The target is a bacterial MarR family transcriptional regulator.

Target sequence: MSKRHDLIVDVERLLRIVFRQLRQEVNGVLESELSVNEFMTLRMLVEGGPQKVTDVSKYLKVAPSHVTAITELMLSKGWVERQRSDTDRRIVEIVVLPEGEGVFRDFEERKRAYFFERFQDFTNEELTIILTLFRKLDRTTISQEE

Starting binder sequence: SKEEENEEFREDMIEFAKWFGLPPKVIDLIDRVFDEVKEEEEEGEDEEELTLRLIQLGLLVLAAAIAAFQ

Co-folded model of the target and the binder:
Amino acid sequence: MSKRHDLIVDVERLLRIVFRQLRQEVNGVLESELSVNEFMTLRMLVEGGPQKVTDVSKYLKVAPSHVTAITELMLSKGWVERQRSDTDRRIVEIVVLPEGEGVFRDFEERKRAYFFERFQDFTNEELTIILTLFRKLDRTTISQEE
Amino acid sequence: SKEEENEEFREDMIEFAKWFGLPPKVIDLIDRVFDEVKEEEEEGEDEEELTLRLIQLGLLVLAAAIAAFQ
Repeated sequence: MSKRHDLIVDVERLLRIVFRQLRQEVNGVLESELSVNEFMTLRMLVEGGPQKVTDVSKYLKVAPSHVTAITELMLSKGWVERQRSDTDRRIVEIVVLPEGEGVFRDFEERKRAYFFERFQDFTNEELTIILTLFRKLDRTTISQEE
Repeated sequence: SKEEENEEFREDMIEFAKWFGLPPKVIDLIDRVFDEVKEEEEEGEDEEELTLRLIQLGLLVLAAAIAAFQ
């Protein structure tokens, strides 16, 4: 086996470790105040406006009954409310309240601060190397989908 | 086991993507690549090539998070 093979094995092992650490750190600090599904629901509501339970169910890829449970929890926290649609009053939608938007934006800011801290030790040369590597990868998936 | 380690890696990567608000299509990509790697390992494909695909995926997910961070 070559020196290159040993490097590939080491890079993959370190990536596993990094992703595990990232998950544990985020879960330990941010998730204590809200769940991933609550955060994603707030994001959907802040960015997309009022949503039906069925639309949230599709977005989270969970059953509508699970969305109902998540919604009830967020209602009890004062983050969201139910209202009738302006276009069809028979339709009940979930809408974010100012406190829910505040929670979402606070976690976005905490996420930004966390991510900045995790990357603050990189030199400009290291960041340039990272950009060069990402440009090599750019053409297959992420850049096409944005 | 290797299979258990890959499932943990998949889950860790998906959880990261969810917290950073990456599009659902990125989450679908993660699942698709891990499914492909699992199937190709069972078919006896070159382990180094499969490892490189997981490295590429991990780097792409981190890059997408950086872009979404803006």

Every structure and binding outcome here comes from computation, and none from experiment.

## Design 1: Lys2

The starting binder is the first working design, the one against which a mutation is judged. It receives isoleucine in place of Lys2, a residue in helix 1 that only grazes the target's Arg16. The predicted interface score is likely equal to that of the working design. Ile2 makes no lasting contact with the target, which suggests this position contributes little. Lys2 stays.

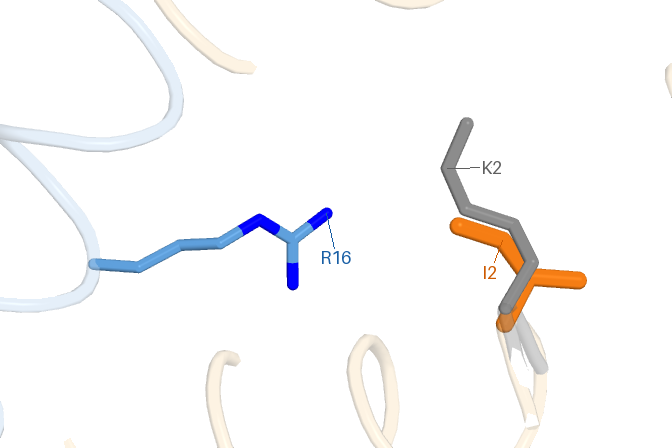
Isoleucine (orange) in place of Lys2 (gray), with the target's Arg16 (blue). Dashes in these pictures mark polar contacts in a single prediction; only those that persist from model to model count as bonds in the text.

## Design 2: Glu11

Next comes lysine in place of Glu11, which sits in helix 1 just within reach of the target's Arg23. Predicted binding is on par with that of the working design. Lys11 also only brushes that arginine, perhaps too lightly for the charge reversal to matter. Glu11 stays.

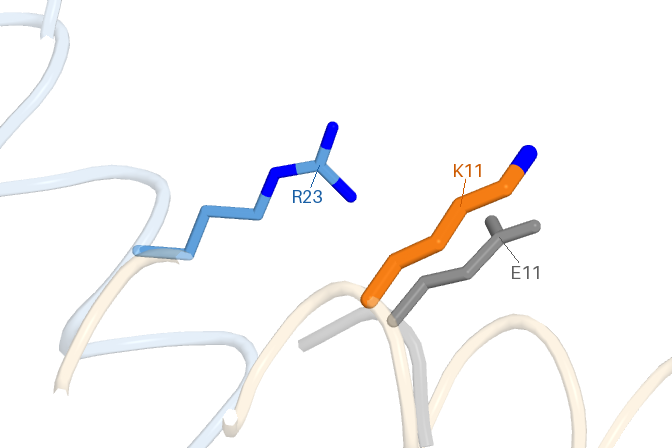
Lysine in place of Glu11, with the target's Arg23.

## Design 3: Trp19, Leu62, Ala63 and Ala64

Helix 1 takes leucine in place of Trp19, while helix 3 takes phenylalanine in place of Leu62, lysine in place of Ala63 and glutamate in place of Ala64. Trp19 rests against the target's Val26, Leu30 and Phe39, Leu62 against its Phe19, and Ala63 against its Phe134. Ala64 has no steady partner. With these mutations in place, modelled binding stays level.

Leu19 meets the target's Val26 and Val36 and has backbone hydrogen bonds with its Arg43 and Lys111. Phe62 shifts to the target's Val18 and Leu22, Lys63 still touches its Phe134, and Glu64 remains free. Gains and losses may cancel, and none of the mutations is kept.

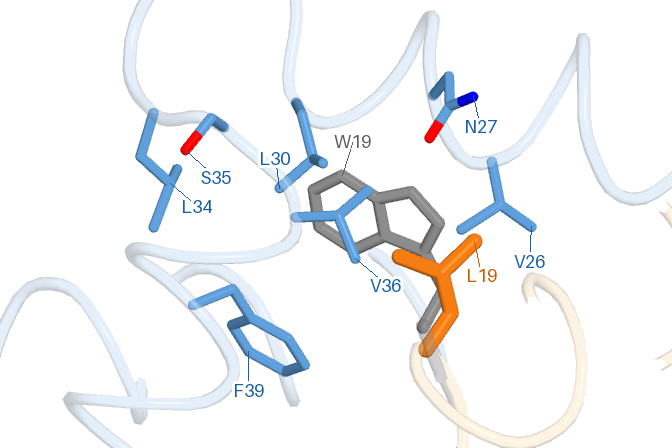
Leucine in place of Trp19, with target residues including Val26, Leu30, Val36 and Phe39.

## Design 4: Phe9, Ile55, Leu60 and Leu62

This design has tryptophan in place of Phe9, tyrosine in place of Ile55, and isoleucine in place of both Leu60 and Leu62. In helix 1, Phe9 lies against the target's Leu15, Arg16 and Phe19. In helix 3, Ile55 covers the target's Ile8, Val11, Glu12 and Leu15, Leu60 grazes its Thr141, and Leu62 touches its Phe19. The predicted interface score is likely far worse than that of the working design.

The binder can no longer be placed reliably, so there are no new contacts to read. Bulkier side chains at 9 and 55 might crowd the interface, but no single mutation can be blamed. All are dropped.

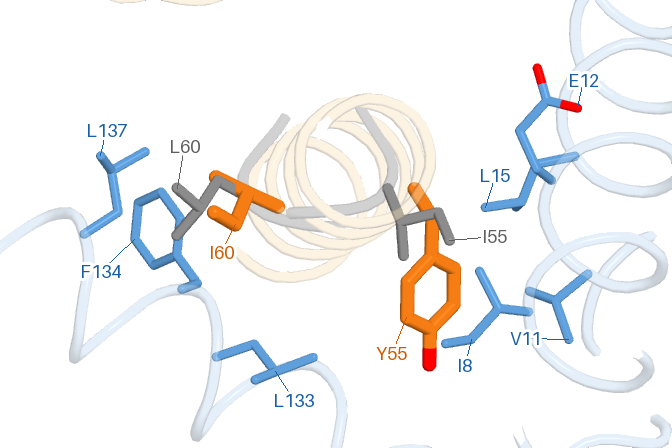
Tyrosine in place of Ile55 and isoleucine in place of Leu60, with target residues including Ile8, Val11, Leu15, Phe134 and Leu137.

## Design 5: Gly58

Helix 3 takes threonine in place of Gly58, which scarcely reaches the target's Phe19. Predicted binding is worse than that of the working design. Thr58 presses against the target's Leu15 and Phe19, a reminder that added contact need not help. Its branched side chain may fit poorly in the space that glycine leaves open. Gly58 stays.

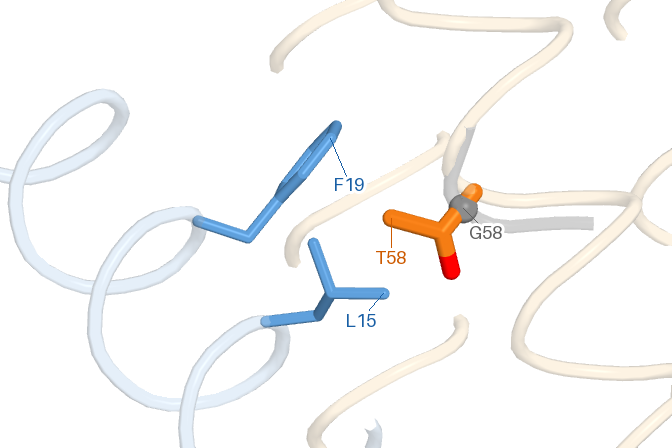
Threonine in place of Gly58, with the target's Leu15 and Phe19.

## Design 6: Trp19

The mutation is phenylalanine in place of Trp19, whose rings rest on the target's Val26, Leu30 and Phe39. With it in place, predicted binding rises.

The binder's new Phe19 keeps those partners, adds the target's Val29, Lys111 and Tyr114, and has a backbone hydrogen bond with its Arg43. The binder's Lys18 also gains a hydrogen bond to the target's Asn37. The smaller aromatic ring probably settles more snugly into this largely hydrophobic pocket. This becomes the working design.

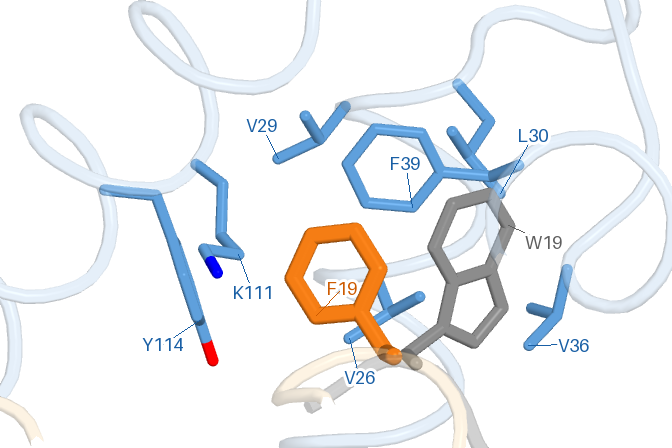
Phenylalanine in place of Trp19, with target residues including Val26, Val29, Leu30, Phe39 and Tyr114.

## Design 7: Glu15

Helix 1 takes tyrosine in place of Glu15, which lies along the target's Arg23 and Val36. The computed interface score likely equals that of the working design. Tyr15 keeps both partners and reaches the target's Val26. Meanwhile the target's Arg23 loses a salt bridge to the binder's Glu11 and its packing with the binder's Asp12, possibly offsetting the gain. Glu15 stays.

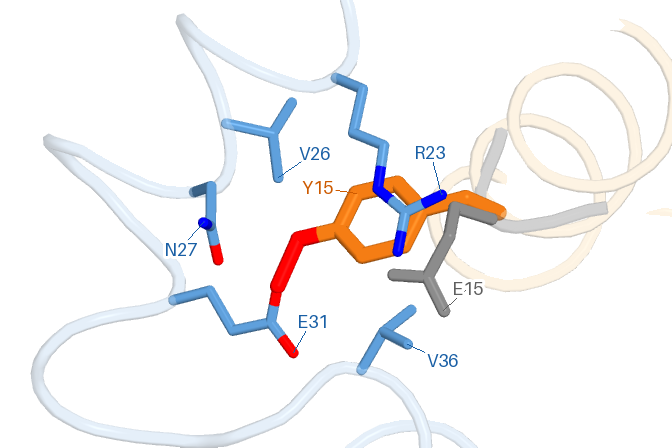
Tyrosine in place of Glu15, with target residues including Arg23, Val26 and Val36.

## Design 8: Ile55

Here threonine stands in place of Ile55, which spans the target's Ile8, Val11, Glu12 and Leu15. Expected binding is on par with that of the working design. Thr55 retains only Val11 of those partners, while the binder's Glu48 trades the target's Ile8 for a hydrogen bond and packing with its His5. The contacts do not clearly explain why so much lost packing is tolerated. Ile55 stays.

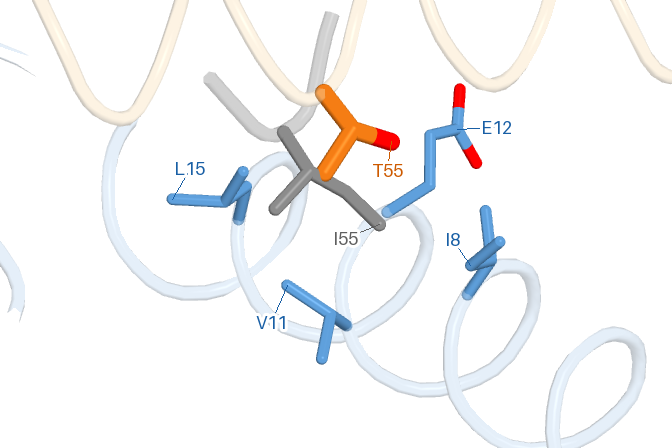
Threonine in place of Ile55, with the target's Ile8, Val11, Glu12 and Leu15.

## Design 9: Lys2

Isoleucine in place of Lys2 returns, now in a working design where the lysine's positive charge sits near the target's Arg16. With the mutation in place, predicted binding stays level. Ile2 again finds no steady partner, so the repulsion it removes is probably weak. Lys2 stays.

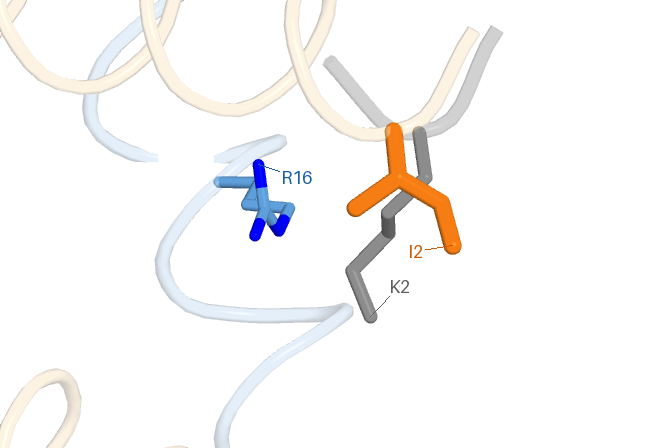
Isoleucine in place of Lys2, with the target's Arg16.

## Design 10: Thr51

Helix 3 takes lysine in place of Thr51, which touches the target's Ile8 and Glu12. The predicted interface score is likely the same as that of the working design. Lys51 keeps those contacts, reaches the target's Val9 and forms a salt bridge with its Glu12. Pairing charges costs them some hydration and freedom of movement, which may cancel the attraction here. Thr51 stays.

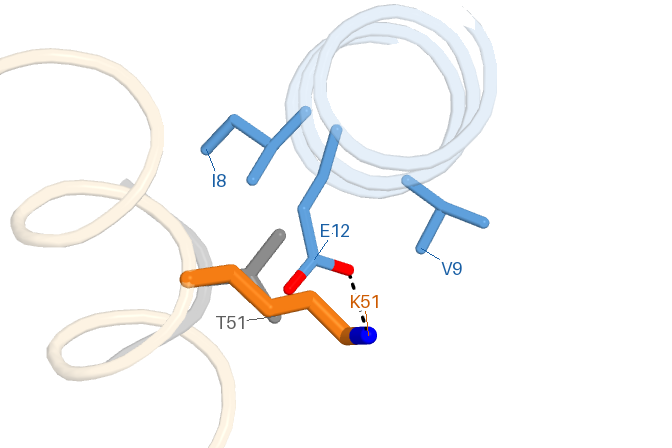
Lysine in place of Thr51, with the target's Ile8, Val9 and Glu12.

## Design 11: Phe16

This design has valine in place of Phe16, a helix 1 residue resting against the target's Phe19 and Leu22. Modelled binding matches that of the working design. Val16 touches both and also the target's Arg23, suggesting that a smaller hydrophobic side chain is enough. The working design is unchanged.

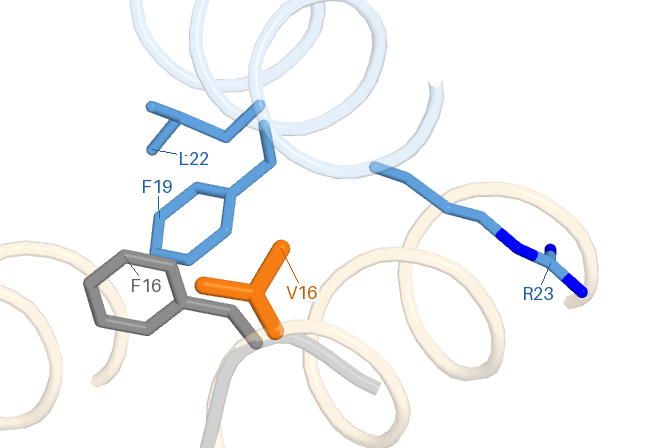
Valine in place of Phe16, with the target's Phe19, Leu22 and Arg23.

## Design 12: Phe69

The end of helix 3 takes glutamate in place of Phe69, which lies against the target's Arg112, Phe115 and Phe116. With glutamate in place, predicted binding rises.

Glu69 still touches the target's Phe115 and forms a salt bridge with its Lys111, though it also approaches the target's negatively charged Glu108. Far away, the binder's Glu48 gains a hydrogen bond to the target's His5. An acidic side chain plausibly suits the nearby lysine and arginine well enough to outweigh the repulsion and lost packing. This becomes the working design.

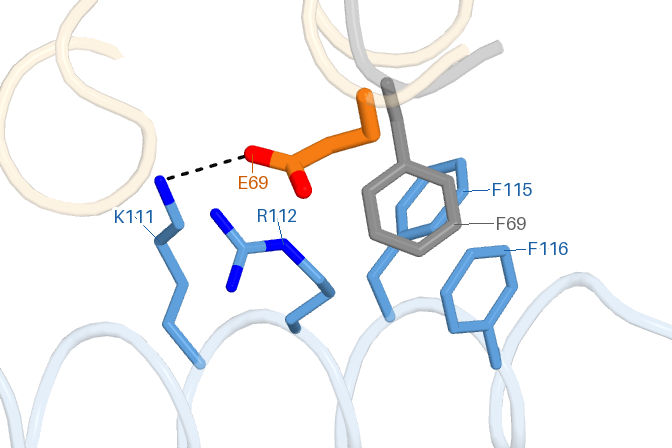
Glutamate in place of Phe69, with the target's Lys111, Arg112, Phe115 and Phe116.

## Design 13: Ala63

Lysine in place of Ala63, which touches the target's Phe134, now appears alone. The computed interface score is likely equal to that of the working design. Lys63 keeps that contact and adds a salt bridge to the target's Asp138, where competition from water may leave little net gain. The working design is unchanged.

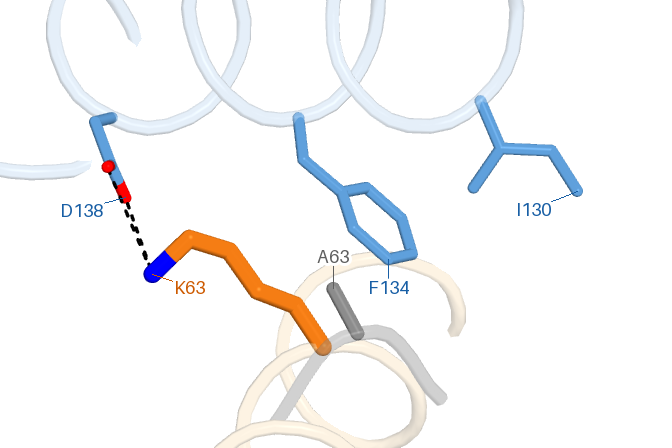
Lysine in place of Ala63, with the target's Ile130, Phe134 and Asp138.

## Design 14: Phe9, Glu11, Leu54 and Leu62

This design has leucine in place of Phe9, alanine in place of Leu54, and lysine in place of both Glu11 and Leu62. Phe9 contacts the target's Leu15, Arg16 and Phe19, and Glu11 pairs with its Arg23. In helix 3, Leu54 skims the target's Glu12 and Arg16, and Leu62 touches its Phe19. Predicted binding is far worse than that of the working design.

No dependable arrangement of the complex emerges. As in design 4, positions 9 and 62 change together, so disrupted packing around the target's Phe19 is a reasonable suspect, though it is not isolated. All the mutations are dropped.

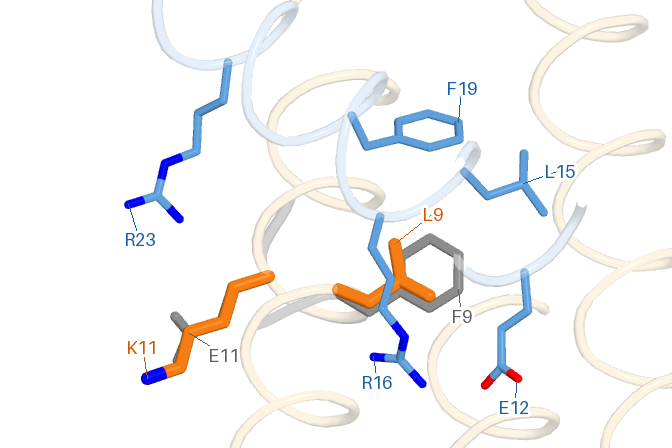
Leucine in place of Phe9 and lysine in place of Glu11, with the target's Glu12, Leu15, Arg16, Phe19 and Arg23.

## Design 15: Phe16, Thr51, Ala63 and Ala65

The mutations are valine in place of Phe16 and, in helix 3, serine in place of Thr51, lysine in place of Ala63 and isoleucine in place of Ala65. Phe16 touches the target's Phe19 and Leu22, Thr51 its Ile8 and Glu12, and Ala63 its Phe134, while Ala65 just reaches its Phe115. With these mutations in place, predicted binding rises.

Val16 adds contact with the target's Arg23, Ser51 hydrogen bonds to its Glu12, Lys63 pairs with its Asp138, and Ile65 settles against its Phe115. The binder's Leu59 and Ile66 gain packing against the target's Leu137 and Phe134 respectively, while the binder's Phe19 loses the target's Tyr114.

Val16 and Lys63 are each neutral alone, so the gain may come from Ser51, the larger hydrophobic surface of Ile65, or the combination. All four enter the working design.

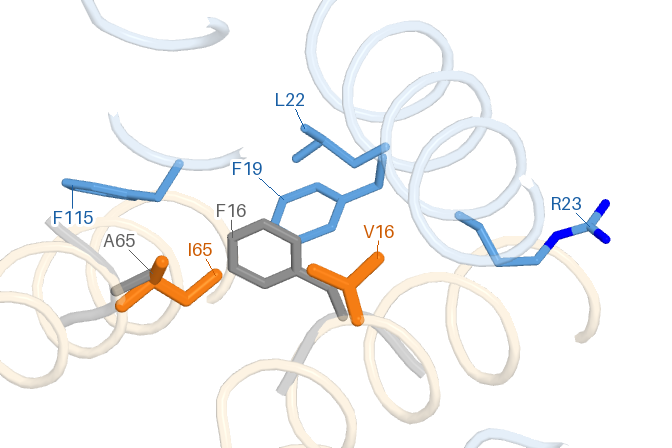
Valine in place of Phe16 and isoleucine in place of Ala65, with the target's Phe19, Leu22, Arg23 and Phe115.

## Design 16: Glu8

Helix 1 takes alanine in place of Glu8, which lies against the target's Arg20 and forms a salt bridge with it. The predicted interface score likely matches that of the working design. Ala8 hardly reaches the arginine, but the binder's Asp12 also pairs with it and may suffice. Glu8 stays.

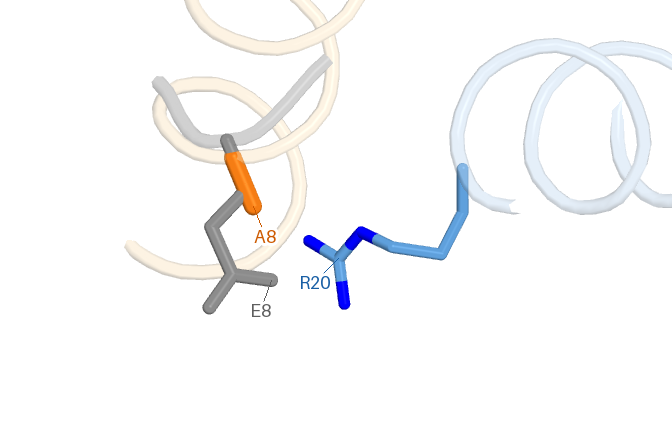
Alanine in place of Glu8, with the target's Arg20.

## Design 17: Arg32

Helix 2 takes glutamate in place of Arg32, which has no lasting contact with the target. Expected binding is on par with that of the working design. Glu32 has no target partner either, probably explaining the tolerance. The salt bridge from the binder's Lys63 to the target's Asp138 disappears without evident cost. Arg32 stays.

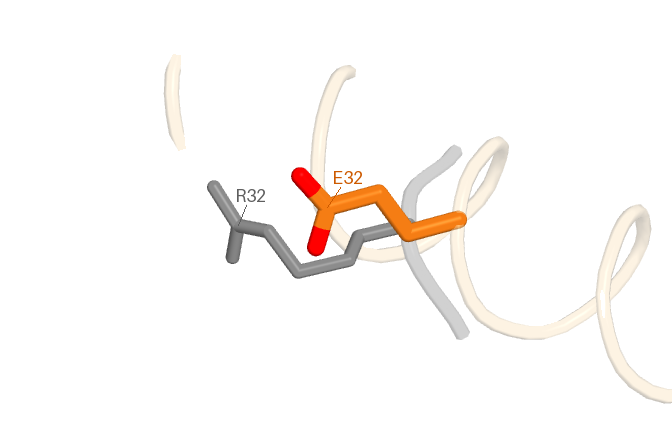
Glutamate in place of Arg32, with no target residue near enough to be drawn.

## The resulting binder

The best overall is design 15, with this sequence: SKEEENEEFREDMIEVAKFFGLPPKVIDLIDRVFDEVKEEEEEGEDEEELSLRLIQLGLLVLKAIIAAEQ

It carries Val16, Phe19, Ser51, Lys63, Ile65 and Glu69. Its interface is modelled with confidence, and its predicted binding is far better than that of the starting binder.

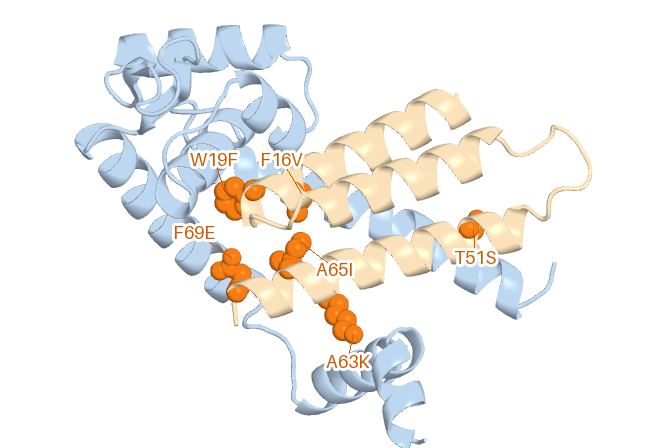
The whole final complex, with the target pale blue, the binder pale orange and side chains that differ from the start as orange spheres.

## What the predictions favor

The predictions favor hydrophobic side chains from helices 1 and 3 around the target's Phe19, supplied by the binder's Phe9, Met13, Val16, Val61 and Leu62. Position 16 accepts either valine or phenylalanine. At binder position 19, phenylalanine is preferred to tryptophan for the pocket lined by the target's Val26, Val29, Leu30 and Phe39.

At the end of helix 3, glutamate at 69 is favored over phenylalanine beside the target's Lys111. Hydrophobic Ile65 against the target's Phe115 and small, polar Ser51 beside its Glu12 are supported only as part of a combination. Extra salt bridges from binder positions 51 and 63 bring no predicted gain alone, and positions 2, 8, 11, 15, 32 and 55 tolerate the single mutations tried.

The predictions argue against threonine at binder position 58, where glycine leaves room beside the target's Leu15 and Phe19. They also suggest caution in replacing the binder's Phe9 and Leu62 together, since both designs that do so, each with other mutations, lose a reliably modelled complex.